Designing a minibinder against a bacterial thioesterase

The surface covered here is a beta strand, with neighbouring strands and loops, on a thioesterase from Pseudomonadota. All structures and outcomes below are model predictions; none comes from an experiment.

Target sequence: MTAEAFETARGTVHAWQCDHMGHANLRVYGEFFEQALWHVFQRVGITPSVLRGDAIRMAGVQQNITYRKELLPGDLIFVRSNLVELRERTLKMAHEMVHVESGEICAVCELTTVCLDMQSRKPRAFPPEIAARARQLLKGEAHES

Starting minibinder, 77 residues: GDDDDVVSTTRYRYRFLATFPDPNGDPVVFDVVMYETISRNSNGDLTVTQFWFFFGPDDDDEFDFDFPPPPLFAKVQ

Folding the sequences together gives this model.
């Protein structure tokens, strides 16, 4: 069962982000997906203050991005995200970039991240409170009512 | 619109340093190898697949091959 998606980024494509052919550089998609990533982290309790206070960091282990539609100057987009899977040391999430005017999916991303212990410099289990919040998000249909 | 019919594939391998800030001392640096596959299907969709492998400062201190991260978190300079 896939957790329910929630909006994690919204914005516009600016002309300076596009080449002389009028298409957005692929970096633009990545910037929105990175914004989405931090909003997903916030929802599970992986916040800047937690990272600064605890000896942990998050790092990605695998990513797939499929680009389906070009972005043009003036396009409005939003990103919706959901958790896919929680393991002892990894968290997998998905992002969809949606073109506001047409409703078409412009790109999709699946990202697997790992929790690192910065003292040992090795993978570690998520702090229990983060794991618990991730499990709640993975049960998302129970919380939407 | 599936991407079942892959019509081209290109693979790249990158090596770089990922630096994580440490509030209690010197930044922690990992040697990273990234494998990138860029493929295009018959619909024109472009798929980029990336794996990151982290290595400790010792050449013989190899992390599990199942833990490659992206550089999303190694941006601090």
């Amino acid at each position: 069962m896939t957790a329910e998606a929630f909006e994690t980024a919204r914005g516009t494509v600016h002309a300076w982000q596009c080449d002389h052919m009028g298409h957005a550089n692929l970096r633009v998609y990545g910037e929105f997906f990175e914004q989405a990533l931090w909003h997903v982290f916030q929802r599970v309790g992986i916040t800047p203050s937690v990272l600064r206070g605890d000896a942990i960091r998050m790092a990605g282990v695998q990513q797939n991005i499929t680009y389906r539609k070009e972005l043009l100057p003036g396009d409005l987009i939003f990103v919706r995200s959901n958790l896919v899977e929680l393991r002892e040391r990894t968290l997998k999430m998905a992002h969809e970039m949606v073109h506001v005017e047409s409703g078409e999916i412009c790109a999709v991303c699946e990202l697997t991240t790992v929790c690192l212990d910065m003292q040992s410099r090795k993978p570690r289990a998520f702090p229990p409170e983060i794991a618990a919040r991730a499990r709640q998000l993975l049960k998302g249909e129970a919380h939407e009512s | 619109g599936d991407d079942d019919d892959v019509v081209s594939t290109t693979r790249y391998r990158y090596r770089f340093l990922a630096t994580f800030p440490d509030p209690n001392g010197d930044p922690v640096v990992f040697d990273v190898v990234m494998y990138e596959t860029i493929s295009r299907n018959s619909n024109g969709d472009l798929t980029v697949t990336q794996f990151w492998f982290f290595f400790g400062p010792d050449d013989d201190d190899e992390f599990d091959f199942d833990f490659p991260p992206p550089p999303l978190f190694a941006k601090v300079q």

The binder's third strand pairs with the target strand running from V61 to Y67, while its first two strands lie near target R57, M118 and R121. Substitutions are always in the binder, and target residues are marked as such. Each trial is compared with the reference, the best design so far.

Problem: What do L46H and Q50M, both in the third strand, do to the starting design?

Solution: Predicted binding is greatly reduced. L46 packed against target Y67, Q50 hydrogen-bonded to target Q63, and both paired through their backbones. The variant cannot be placed reliably, so its contacts offer no explanation.

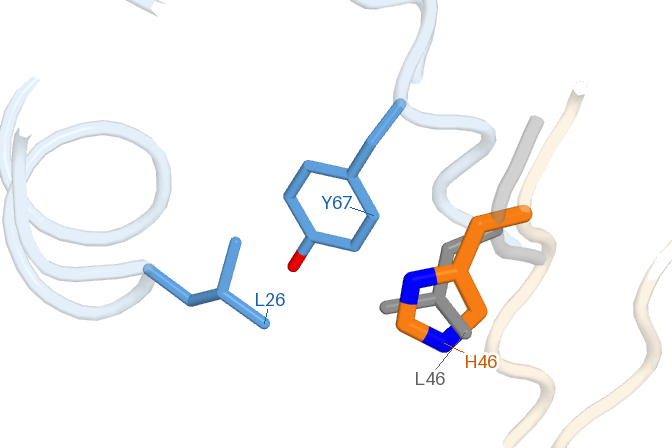
L46H near target L26 and Y67, with the old side chain gray, the new one orange and target residues blue. Only one of the repeated predictions is pictured each time, with dashes for its possible hydrogen bonds; the text follows the consensus of the predictions, so the two can differ.

Problem: How does third-strand V48L fare with the loop substitutions P57V and F67M?

Solution: The design ranks far lower. L48 keeps its backbone pairing and adds packing on target I65, but positions 57 and 67 let go of target R121 and V61, and D45 leaves target R68. These losses may outweigh the gain.

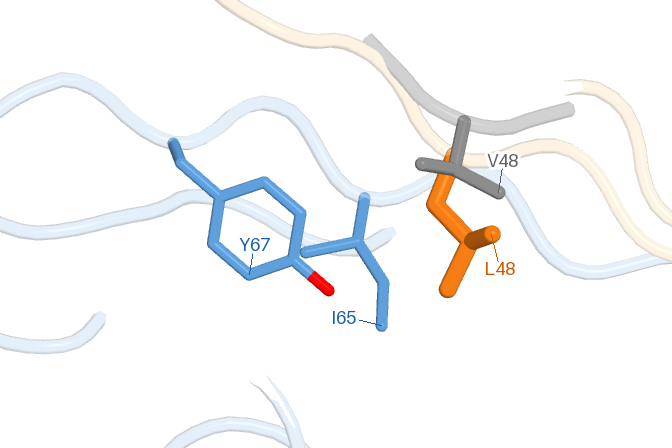
V48L beside target I65 and Y67.

Problem: What follows from F30L in the second strand and F73M in a loop?

Solution: The pair is predicted to impair binding. L30 still touches target R121, and position 73 has no lasting contact before or after. An aromatic face may suit arginine better than leucine does, but the contacts leave this open.

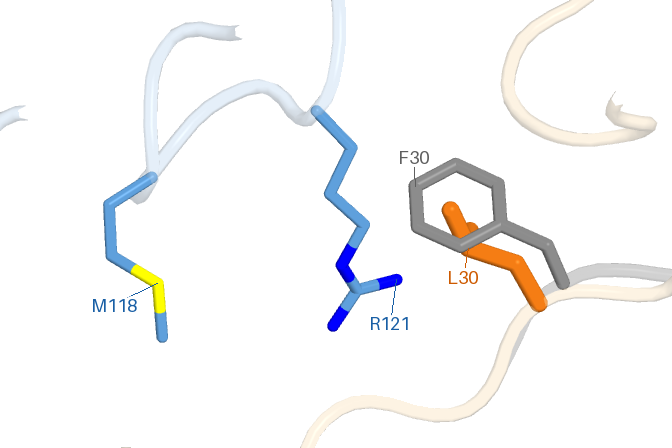
F30L beside target M118 and R121.

Problem: What happens with F20N in the first strand and P69H in a loop?

Solution: Binding is much less likely, by the model, which finds no dependable pose. F20 rested on target R57 and M118, whereas P69 had no steady partner. Replacing a large nonpolar ring with a small amide is a plausible cause.

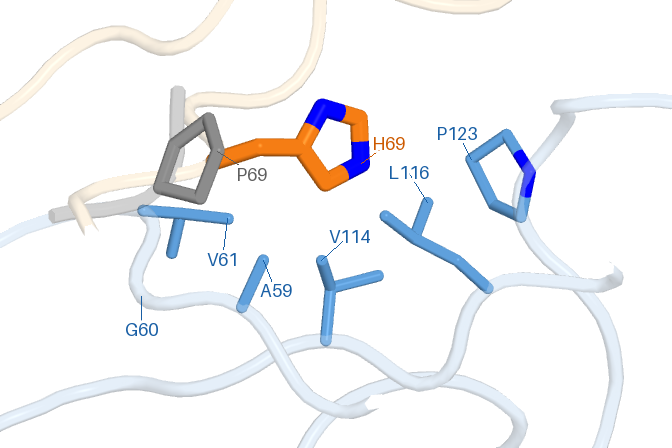
P69H, laid onto the earlier pose, with target A59, G60, V61, V114, L116 and P123.

Problem: How do second-strand F30Q and loop substitution L72Q compare with the reference?

Solution: They rank lower. Q30 only grazes target R121, where phenylalanine packed, and the binder shifts. Position 72 holds no steady contact either way, which points tentatively to the lost ring.

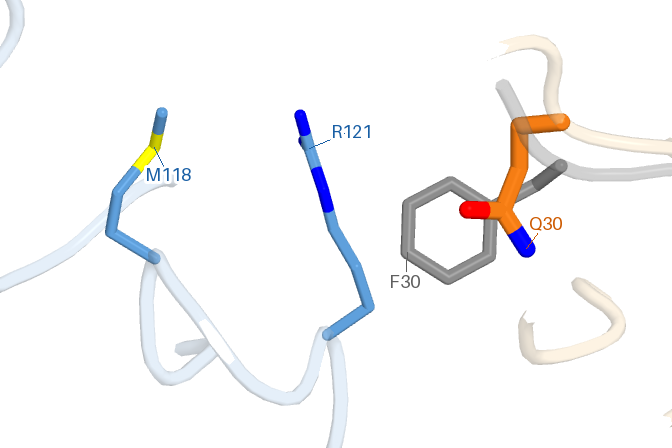
F30Q near target M118 and R121.

Problem: What comes of first-strand F20Y with P23D and D61K in the loops?

Solution: Predicted binding falls sharply, and no reliable pose emerges. F20 packed on target R57 and M118, P23 skimmed target R52 and R57, and D61 had no stable contact. Tyrosine keeps the ring, but with two charge changes alongside, its effect cannot be separated.

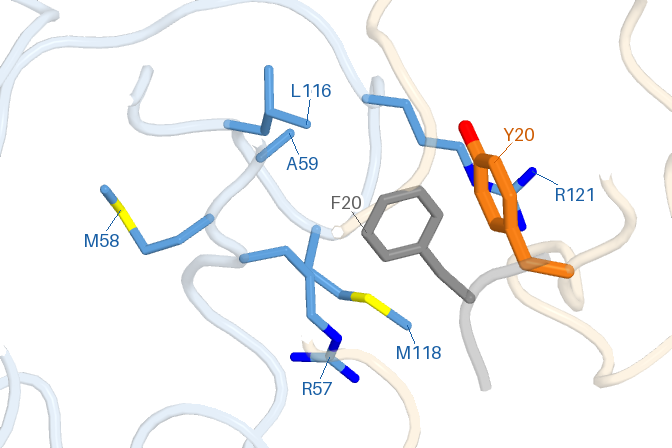
F20Y among target R57, M58, A59, L116, M118 and R121.

Problem: What if F30L is combined with F51L in the third strand?

Solution: The combination is predicted to diminish binding greatly. The binder moves and L30 loses target R121. L51 keeps target Q62 and adds V61, and D45 forms a salt bridge with target R68, yet these gains evidently fail to compensate.

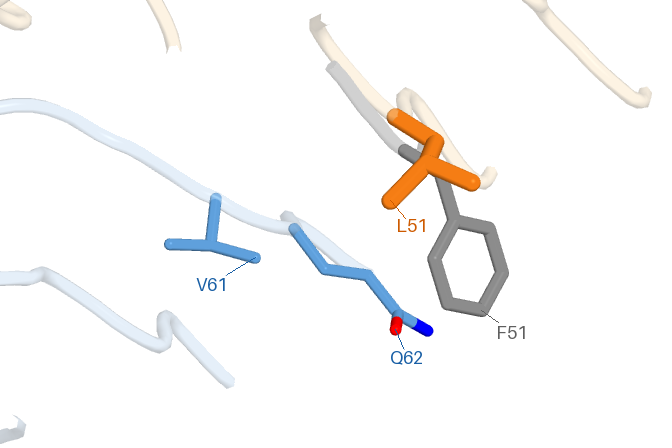
F51L beside target V61 and Q62.

Problem: What is the effect of larger rings, F30W in the second strand and F67W in a loop?

Solution: The variant ranks much lower. W30 stays on target R121, but W67 trades target V61 for R89 as the pose changes. The added bulk may disturb the fit.

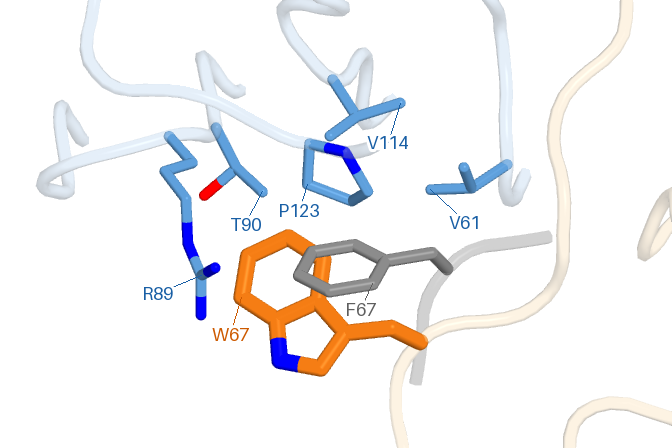
F67W with target V61, R89, T90, V114 and P123.

Problem: Where does third-strand L46V lead, together with loop substitutions F67Q and F73N?

Solution: Predicted binding is essentially unchanged, and the reference stays. V46 retains backbone pairing with target Y67 but loses the packing, and Q67 leaves target V61. N73, like F73, has no steady partner. In the shifted pose F30 gains target M118. The lost packing appears dispensable here.

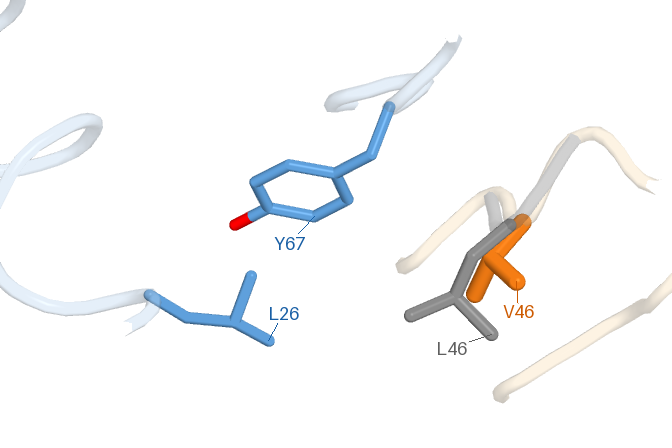
L46V near target L26 and Y67.

Problem: What do T49N and F54Y do in the third strand?

Solution: Predicted binding is improved, and both are carried into a new reference. N49 gives up threonine's hydrogen bond and packing with target N64. Y54 packs on target A59 and G60, which phenylalanine only brushed, and hydrogen-bonds to the G60 backbone. Glycine leaves room for a ring to approach, making tyrosine an attractive explanation, though it is not tested alone.

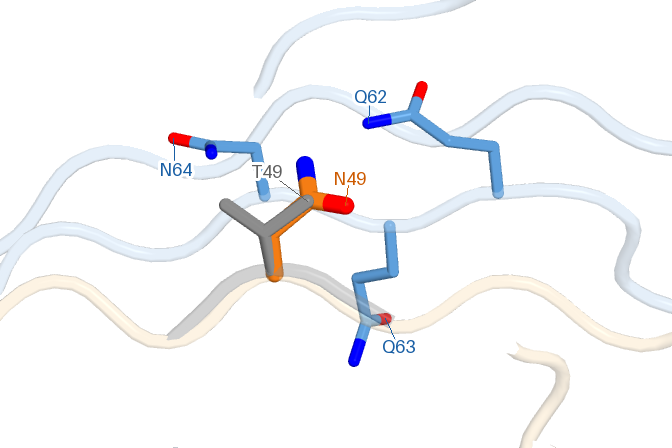
T49N beside target Q62, Q63 and N64.

Problem: How does Y54V fare with the loop substitutions P21Y and F67N?

Solution: The model makes binding far less likely. V54 loses target A59 and G60, Y21 loses proline's backbone hydrogen bond to target R57, and N67 leaves target V61 and T112. The binder shifts, perhaps because several anchors go at once.

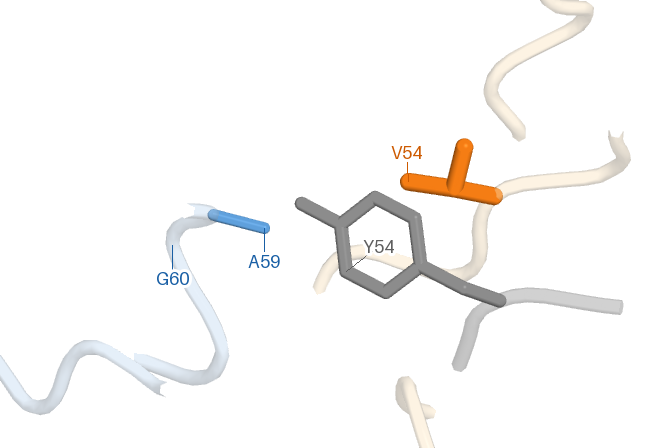
Y54V near target A59 and G60.

Problem: What results from loop substitution N24E with V48M and W52T in the third strand?

Solution: Predicted binding drops steeply. T52 keeps backbone pairing, but lacks tryptophan's broad packing across target G60 to Q63. M48 moves its packing from target Y67 to I65, and E24 finds no partner. The displaced binder also loses its F20 and P21 contacts with target R57. Backbone pairing alone seems insufficient.

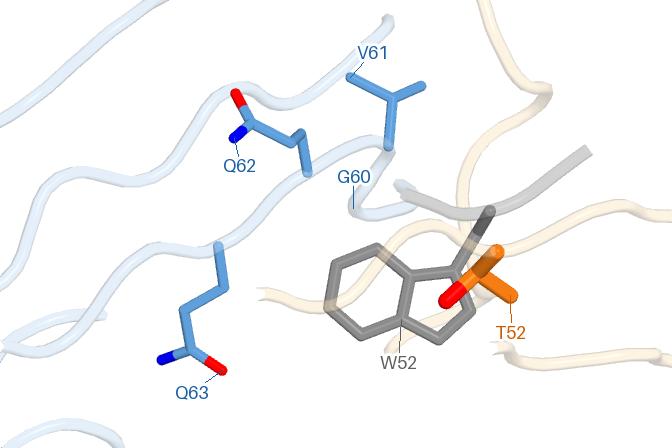
W52T against target G60, V61, Q62 and Q63.

Problem: What happens when Y54F reverses an earlier substitution and P70Y enters a loop?

Solution: The design ranks lower. Without the hydroxyl, F54 loses the hydrogen bond and only brushes target G60. The pose changes, bringing Y70 onto target V61 and F73 onto target L37, A59 and G60. This supports a role for Y54, although P70Y may contribute.

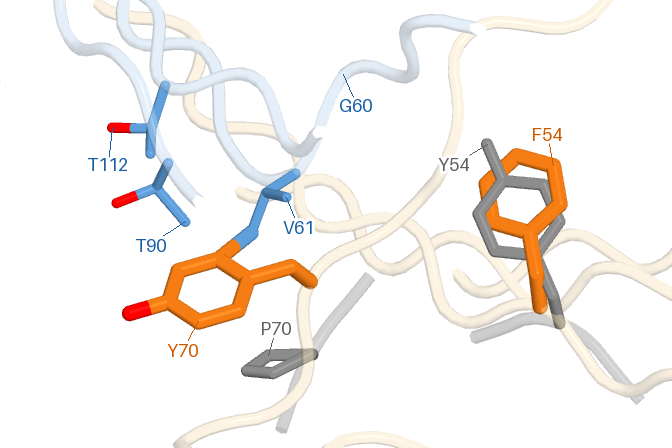
P70Y and Y54F with target G60, V61, T90 and T112, the old binder laid onto the new pose.

Problem: What do the loop substitutions D59T, F65A and F67Y bring?

Solution: They are predicted to boost binding, and all three join the reference. F65 packed on target V61, V114 and P123, and F67 on target V61 and T112, but none of the new residues makes steady contact. D61's salt bridge to target K122 also disappears. The contacts do not explain the gain.

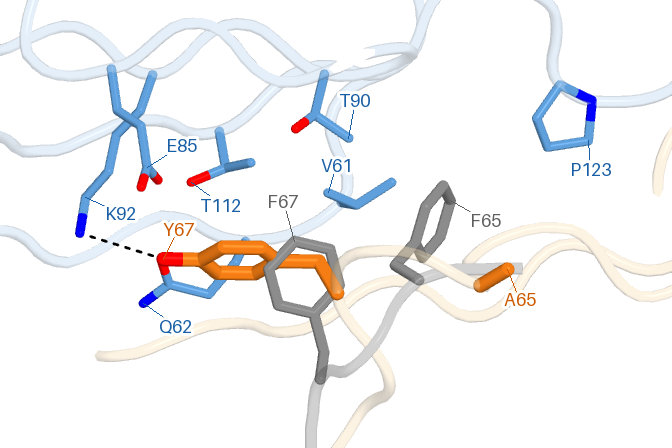
F65A and F67Y with target V61, Q62, E85, T90, K92, T112 and P123.

Problem: How do P23A in a loop and W52M in the third strand perform?

Solution: Predicted binding is reduced. M52 keeps its pairing and packs on target V61 and Q62, but no longer covers G60 or Q63. A23 loses proline's packing on target G53 and D54, and N24's hydrogen bond to target D54 goes too. Both smaller surfaces could matter.

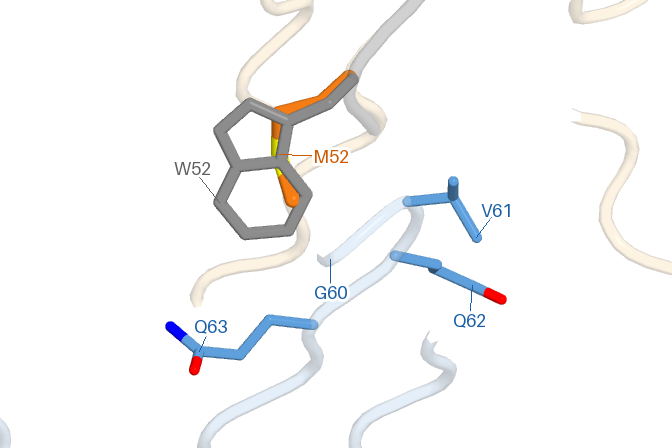
W52M against target G60, V61, Q62 and Q63.

Problem: What follows from one substitution in each of the first three strands, F20G, F30W and W52S?

Solution: Together they are predicted to impair binding severely. G20 has no side chain to pack on target R57 and L116, W30 moves from target L116 to R121, and S52 retains only backbone pairing. The binder shifts, probably for want of the two removed rings.

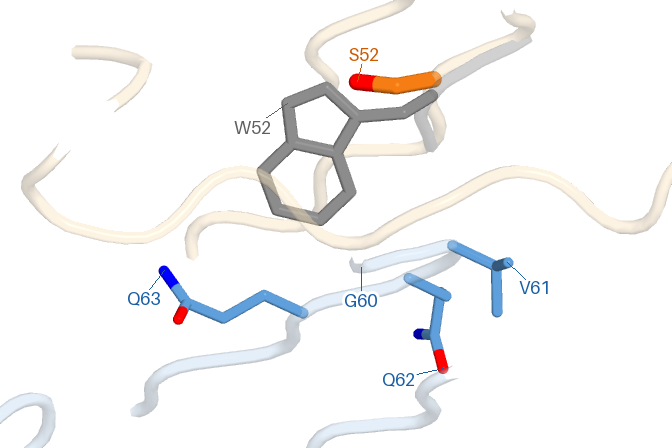
W52S near target G60, V61, Q62 and Q63.

Problem: What do the loop substitutions D22R and D66N change?

Solution: The ranking is about level, so neither is kept. R22 preserves packing on target M118 and adds a hydrogen bond to its backbone, but brings positive charge near target R121. N24 loses target D54, and position 66 remains without steady contact. Gains and costs may cancel.

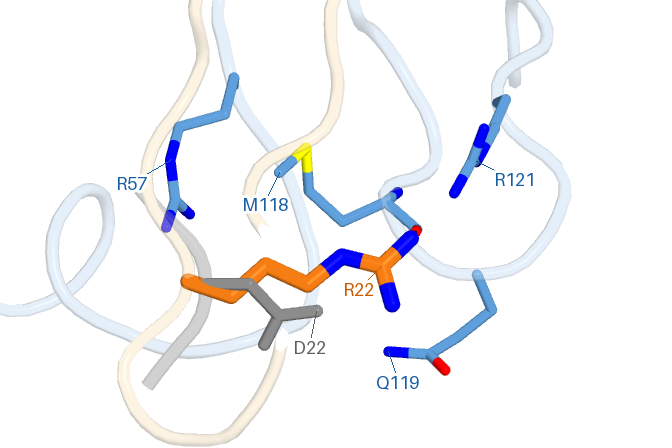
D22R with target R57, M118, Q119 and R121.

Problem: How does the third-strand reversal N49T fare with loop substitutions F63Y and D64I?

Solution: Binding is less likely, by the model. T49 regains its hydrogen bond and packing with target N64, while previously uninvolved positions engage: Y63 packs on target R121 and K122, and I64 on target V114 and L116. These added contacts do not account for the decline.

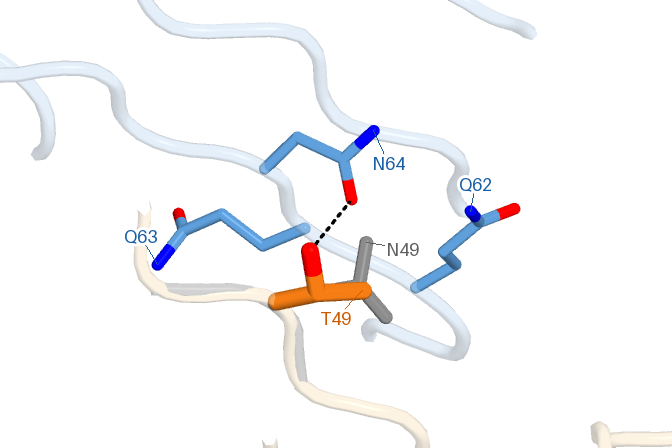
N49T beside target Q62, Q63 and N64.

The best design carries T49N, F54Y, D59T, F65A and F67Y. It ranks above the start, with a confidently predicted interface.

Final sequence: GDDDDVVSTTRYRYRFLATFPDPNGDPVVFDVVMYETISRNSNGDLTVNQFWFYFGPDTDDEFDADYPPPPLFAKVQ

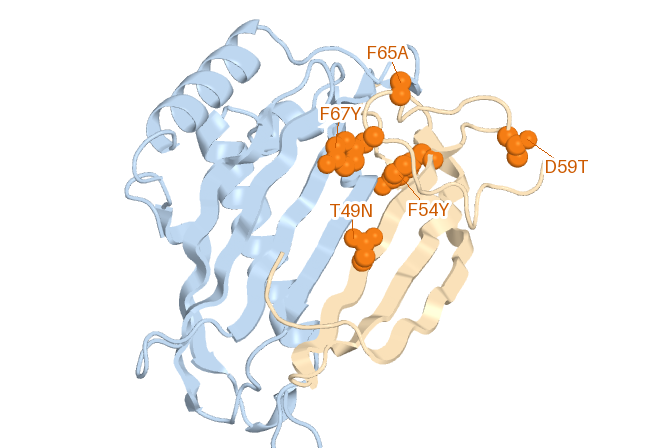
The final complex, target pale blue and binder pale orange, with side chains that differ from the start as orange spheres.

The predictions favor a binder strand whose backbone at 46, 48, 50 and 52 pairs with target Y67, I65, Q63 and V61. On that strand, they favor broad tryptophan at 52, covering target G60 to Q63, and tyrosine at 54, packing on target A59 and hydrogen-bonding to the G60 backbone. Beside it, they favor phenylalanines at 20 and 30 against target L116, with F20 also on target R57, and prolines at 21 and 23 near target R57, G53 and D54.

Every design that replaces F20, F30, W52 or Y54 ranks lower, even with another aromatic residue, although each carries other substitutions too. The predictions therefore favor keeping these side chains, and avoiding small replacements especially. They give little support to adding contacts from the loop around binder positions 63 to 70, where the best design does without the packing of 65 and 67.